We start with a nanobody that sits with its CDR3 loop along a strand of the target, a restriction endonuclease type IV Mrr domain-containing protein from a Thermoprotei archaeon. Every structure and outcome here is computed, and none comes from an experiment.

The target: MRDPANVSCGSELEEARDAVRRLLEGEGFKVELGGAVKGESGHEYKFDVVAWKKGRRICLDFAGPEKGTLLLAMAKALDVRDSDFLLLVRHAPSKLVEMLKGCKSFKAIPYEKLSDLLENLKSYLRSG

The starting nanobody: QVQLVESGGGSVQAGGSLRLSCAASGSTRNIYRYGWFRQAPGKEREGVAALLKIGSTTYYADSVKGRFTVSLDNAKNTVYLQMNSLKPEDTALYYCAADHVLWIGDLDTNGLAYWGQGTQVTVSA

Predicted complex (target, then binder):
């Protein structure tokens, strides 16, 4: 049995991914959890959620406040250029903007509670 | 739902100052970005200034840096644009915008969820 903390974190992430999937499907997207997308370099990247609707592809990753996780997300965004990339940041640090200021174009939804994330994501999906 | 209402536009001579206000109402606690945009006749709408609530970070277009200041009064849910040393080329319809999404790295209009009706600023030589 793995560390209980790891199991608990995985369960919360799985619940959040499922909720995002259901929201996207309700908005008319086809969805793949853990979907792989090939970047401009030829490398394949896994995303927590990949969604498609009429030529619009959205790639979403969940991230905690750790700088390493955020930097990996930026690297994926640079290489996967034919999709919208949206980072879902739980407990976003006050320095989030400073940590990411090297990225020319980057979109994130900060959140504390899953219900707030879903409300904000729905608004984003309908505006775009 | 968020509603945005701009005020404070008007006519002023070059070198003068104006302060624009944007009162936000509705579900404002989940707004992470406010922005000011402007559109002159015959031109595309352009970003002027933005304020990101996380870290209180501000961005400005090069054409207004040092002259314009964006700020937020959280208690009143009101965003301000202080415009000093105004020039005739600042003449435009100025819009307030807001979003639930944190946009890092530019001032473009892509994906902004809420827009005000605009307030006219006219700067005479």

Numbering runs sequentially along each chain. The binder's Leu102 and Ile104 make backbone hydrogen bonds to target Ala108 and Phe106. On one side, CDR2 covers the target's helical Val97; on the other, binder Asn30 and His100 meet target Asn120. This design is our first reference, the running best on which each variant is built.

We begin with p.Arg29Ser, p.Leu102Ile and p.Ile104Phe, which together are predicted to destabilize the complex. Two swaps alter the residues that pair with the target's backbone, which may disturb the loop's fit, but the model finds no reliable pose to inspect.

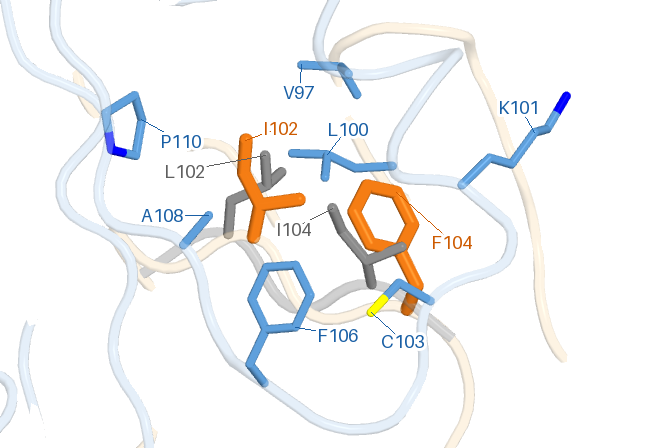
Here are p.Ile104Phe and p.Leu102Ile, old side chains gray and new ones orange, with target Val97, Phe106 and Ala108 in blue. Each close-up shows one of several predicted models, with close polar atoms joined by dashes; the discussion ignores those that don't recur across predictions.

With p.Asn30His, p.Tyr32Phe, p.Trp103Tyr and p.Ile104Ser, the nanobody is less likely to bind, by the model. Its placement is uncertain, though a small, polar serine seems a poor substitute for the isoleucine against target Leu100 and Phe106.

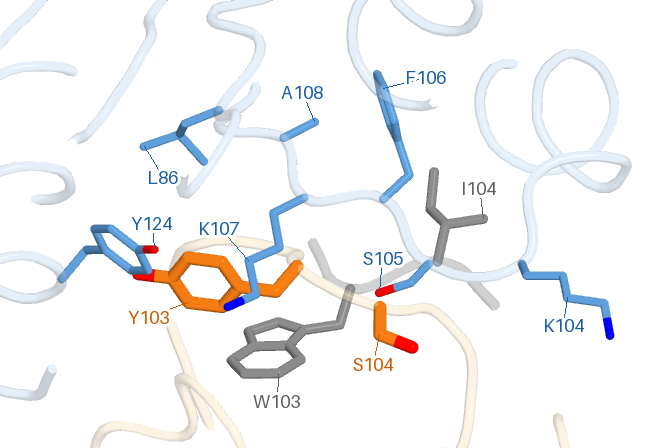
Laid onto the reference pose, p.Ile104Ser and p.Trp103Tyr appear with target Phe106 and Lys107.

Next come p.Thr57Val, p.Trp103Ser and p.Ile104Phe, predicted to stabilize the complex greatly. Where isoleucine touched target Leu100 and Phe106, the phenyl ring also reaches Val97, Cys103 and Ala108, and the backbone hydrogen bond moves to target Gly102. Binder Val57 adds target Glu98 and Lys101 to its Val97 contact, while binder Ser103 stays against target Lys107. Fuller hydrophobic packing is a plausible cause, although the same phenylalanine appeared in our first variant without a gain. This becomes the reference.

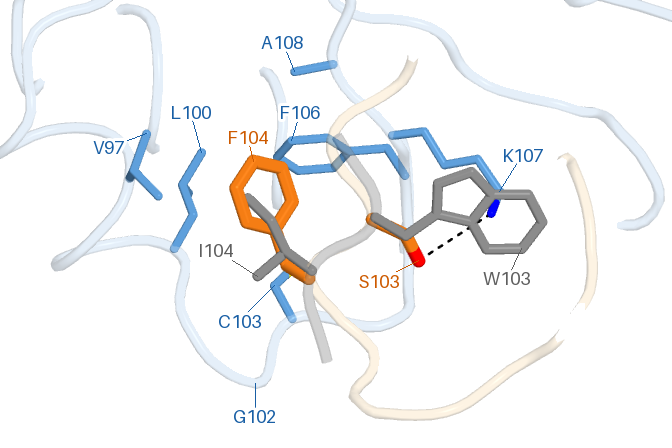
We see p.Ile104Phe and p.Trp103Ser with target Val97, Leu100, Phe106 and Lys107.

Adding p.Val57Ile, p.Leu102Ile and p.Asn110Arg makes binding far less likely, by the model, and leaves no dependable pose. In the reference, binder Asn110 has a backbone hydrogen bond with target Lys107, so arginine might bring like charges together.

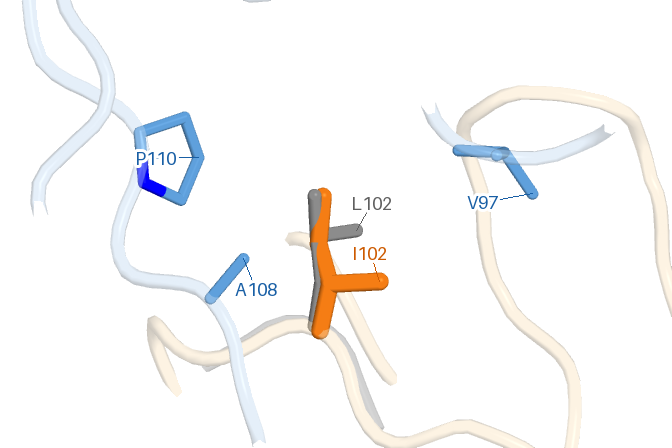
The swap p.Leu102Ile is shown with target Val97, Ala108 and Pro110.

Now take p.Tyr32Asn, p.Leu52Ile, p.His100Arg and p.Leu102Ile, a set predicted to stabilize the complex. Like the histidine before it, binder Arg100 hydrogen-bonds to target Asn120, but its longer, positive side chain adds a salt bridge to Glu119. Binder Asn30 gains hydrogen bonds to those same two residues. The other swapped positions keep their partners, so the polar network is the likeliest explanation. All four swaps pass into the reference.

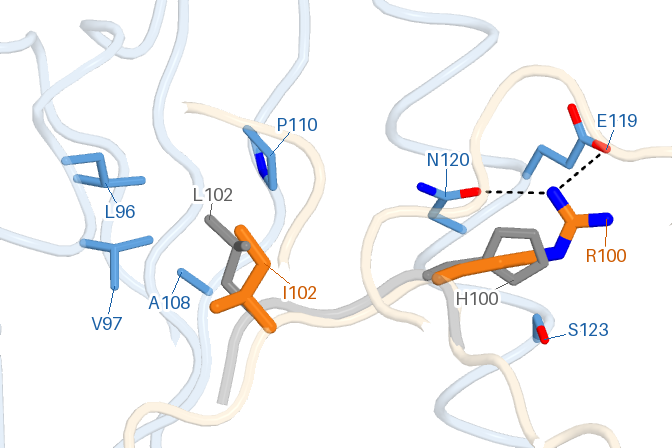
This view shows p.Leu102Ile and p.His100Arg with target Ala108, Pro110, Glu119 and Asn120.

The variant carrying p.Ile54Tyr, p.Arg100Gly and p.Gly111Ser is predicted to destabilize the complex severely. Glycine cannot supply the salt bridge to target Glu119, and tyrosine may crowd the target's Ala92 to Ser94 loop, where isoleucine rested. Without a settled pose, both remain inferences.

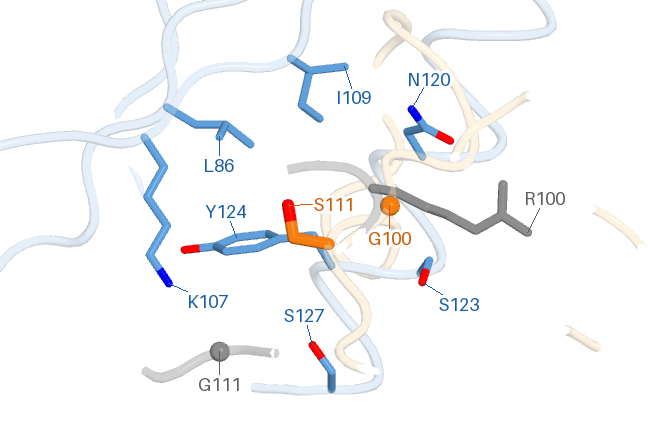
Overlaid on the reference pose are p.Arg100Gly and p.Gly111Ser, with target Lys107, Asn120 and Ser127.

What about p.Arg29Trp, p.Asn30His, p.Ile52Phe and p.Asn110Trp? The model finds this variant much less likely to bind and cannot place it firmly. In the reference, binder Arg29 forms a salt bridge with target Asp116, and binder Asn30 hydrogen-bonds to Asp116 and Glu119. Bulky rings probably suit this acidic patch poorly.

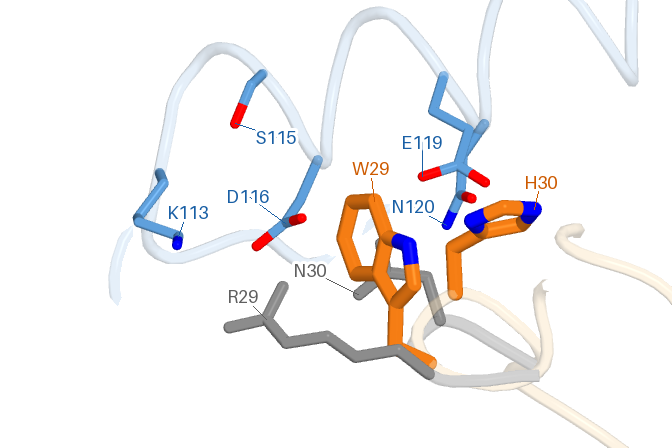
On the reference pose, p.Asn30His and p.Arg29Trp are drawn with target Asp116, Glu119 and Asn120.

For p.Arg29Gln, p.Val101Leu and p.Phe104Leu, the prediction is a strongly destabilized complex. Glutamine lacks the charge that paired with target Asp116, and leucine offers less surface than the phenyl ring. Replacing valine could also upset its fit against target Lys107, Ile109 and Tyr124. No trustworthy structure separates these possibilities.

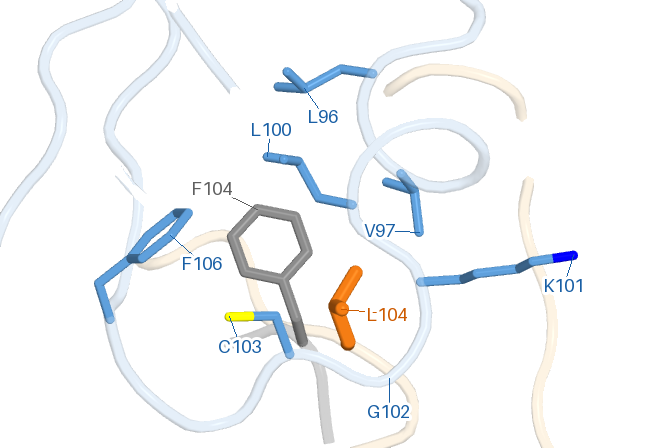
Placed on the reference pose, p.Phe104Leu appears with target Val97, Leu100 and Phe106.

Together, p.Arg29Ser, p.Asn32Phe, p.Ser103Thr and p.Asn110Lys leave predicted stability about the same. The salt bridge to target Asp116 goes, as do hydrogen bonds from binder Asn30. Perhaps in compensation, binder Thr103 hydrogen-bonds to target Lys107, which serine only grazed, and CDR2 packs more widely. The reference stands. Notice that this sequence contains all three swaps of our first variant, so their effect seems to depend on context.

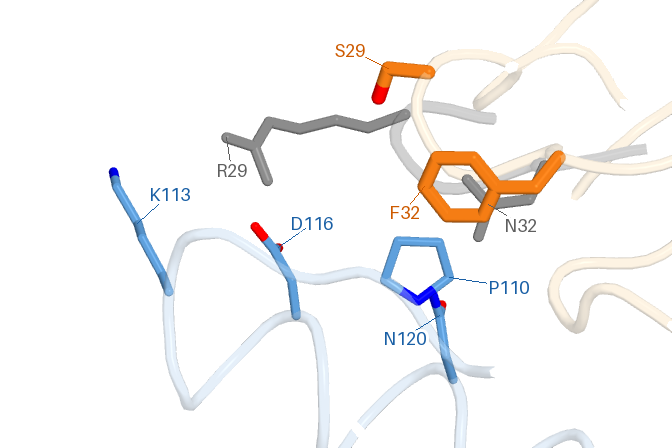
Here p.Asn32Phe and p.Arg29Ser appear with target Pro110, Asp116 and Asn120.

We turn to p.Arg100His, p.Ile102Leu and p.Phe104Val, predicted to destabilize the complex sharply. The first two restore residues that worked alongside binder Phe104 earlier. Suspicion therefore falls on valine, probably too short to span the patch around target Leu100, though the pose is unresolved.

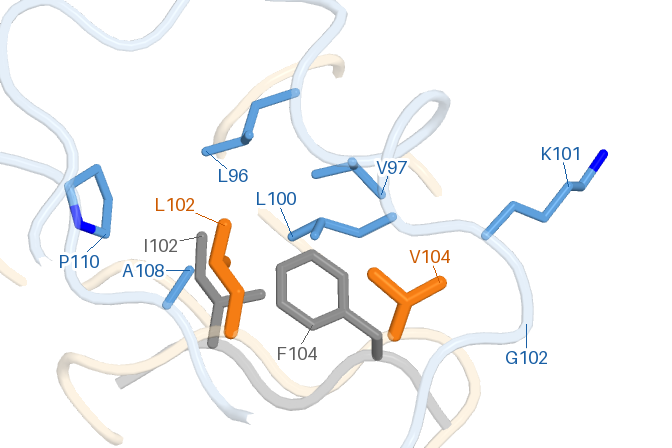
Target Val97, Leu100 and Ala108 accompany p.Phe104Val and p.Ile102Leu.

Combine p.Ile52Arg, p.Arg100Ala and p.Ile102Leu, and modelled binding becomes far less likely. No clear pose emerges, but alanine gives up the bridge to target Glu119, while arginine would put a charge where isoleucine covered the target's nonpolar Val97.

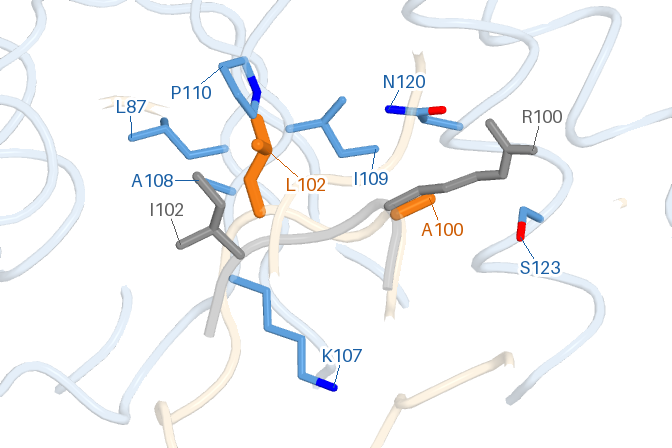
Superimposed on the reference pose, p.Ile102Leu and p.Arg100Ala are seen with target Ala108, Pro110 and Asn120.

The swaps p.Arg33Gln, p.Asp106Glu and p.Leu112Phe are predicted to stabilize the complex. None of these positions holds a lasting contact with the target, before or after. Elsewhere, binder Arg29 gains a salt bridge to target Glu119, and binder Ser103 settles against target Lys107. The effect may be indirect, through loop shape, but the contacts do not tell us how. We carry all three forward in the reference.

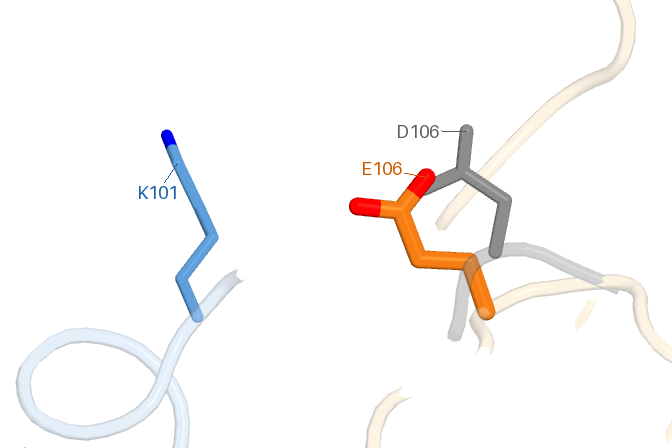
The swap p.Asp106Glu is drawn with target Lys101.

With p.Arg29Gln, p.Arg100Ser and p.Gly111Lys, the model makes binding much less likely and offers no firm placement. Both arginines that paired with the target's acidic helix are gone, which plausibly matters more than replacing a glycine that had no regular partner.

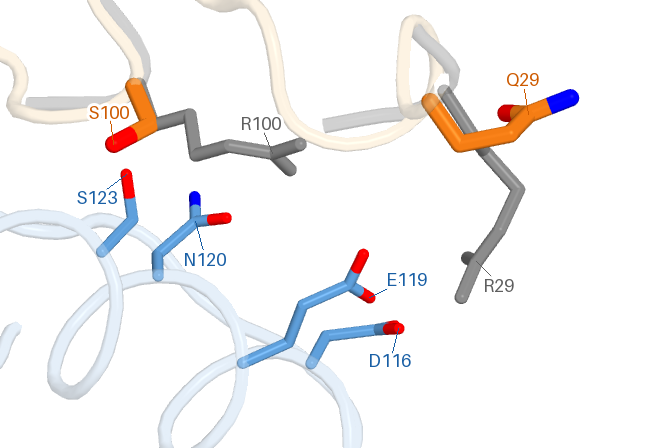
Set on the reference pose, p.Arg100Ser and p.Arg29Gln appear with target Asp116, Glu119 and Asn120.

Consider p.Asn32Met, p.Ser103Tyr and p.Gly105Tyr, which are predicted to destabilize the complex. Methionine keeps the contact with target Pro110. Binder Tyr103 adds target Lys104 to its Lys107 contact, and binder Tyr105 lies against target Gly102 and Lys104, where glycine hardly reached. These added contacts do not explain the loss, though giving up a flexible glycine may strain the loop.

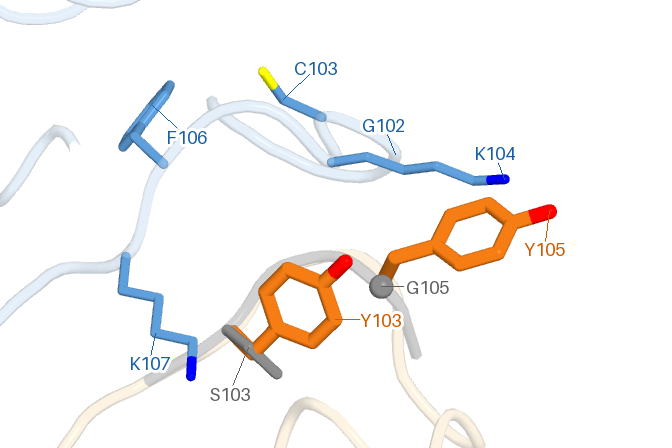
We see p.Ser103Tyr and p.Gly105Tyr with target Gly102, Lys104 and Lys107.

Then p.Arg29Ser, p.Ser103Pro and p.Asn110Arg give a variant far less likely to bind, by the model. Serine forfeits the bridges to target Asp116 and Glu119, proline may distort the backbone beside the strand pairing, and arginine could repel target Lys107. There is no convincing pose to check this against.

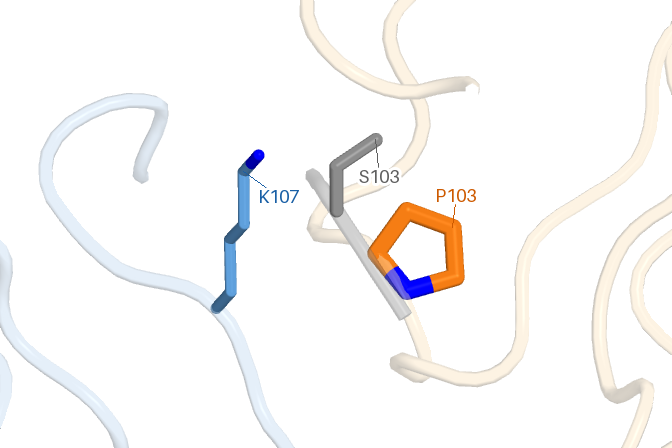
Mapped onto the reference pose, p.Ser103Pro is shown with target Lys107.

The best design overall is thus the reference completed by p.Arg33Gln, p.Asp106Glu and p.Leu112Phe. It also carries p.Thr57Val, p.Trp103Ser and p.Ile104Phe, along with p.Tyr32Asn, p.Leu52Ile, p.His100Arg and p.Leu102Ile. It is predicted to be far more likely to bind than the start, with moderate confidence in its interface.

Its sequence: QVQLVESGGGSVQAGGSLRLSCAASGSTRNINQYGWFRQAPGKEREGVAALIKIGSVTYYADSVKGRFTVSLDNAKNTVYLQMNSLKPEDTALYYCAADRVISFGELDTNGFAYWGQGTQVTVSA

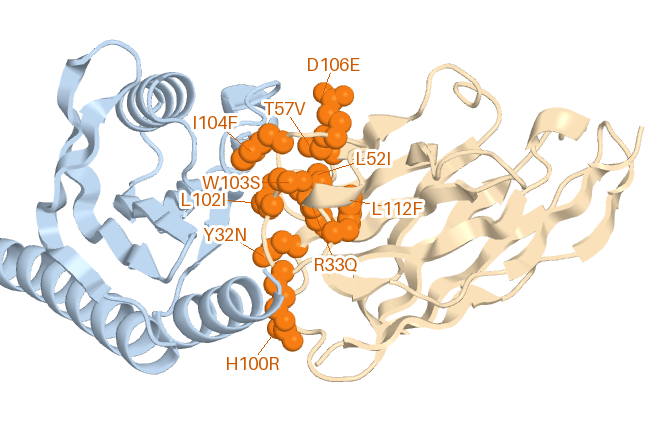
The whole final complex shows the target in pale blue and the binder in pale orange, with side chains changed from the start as orange spheres.

So what does this target want? The predictions favor a hydrophobic CDR3 core: binder Val101 against target Ile109 and Tyr124, leucine or isoleucine at 102 pairing with the backbone of target Ala108, and phenylalanine at 104 over target Val97, Leu100 and Phe106. Aliphatic side chains at binder positions 52, 54 and 57 cover target Val97 and the nearby loop. Facing target Asp116, Glu119 and Asn120, they favor positive charges and hydrogen-bonding groups, namely binder Arg100, Asn30 and Arg29, though the last proves dispensable in one setting.

They disfavor combinations that shrink binder position 100 or 104, put charge or rings at 52 or 54, or bring proline or paired tyrosines into the middle of CDR3. Because the swaps always come in groups, each of these preferences remains an inference.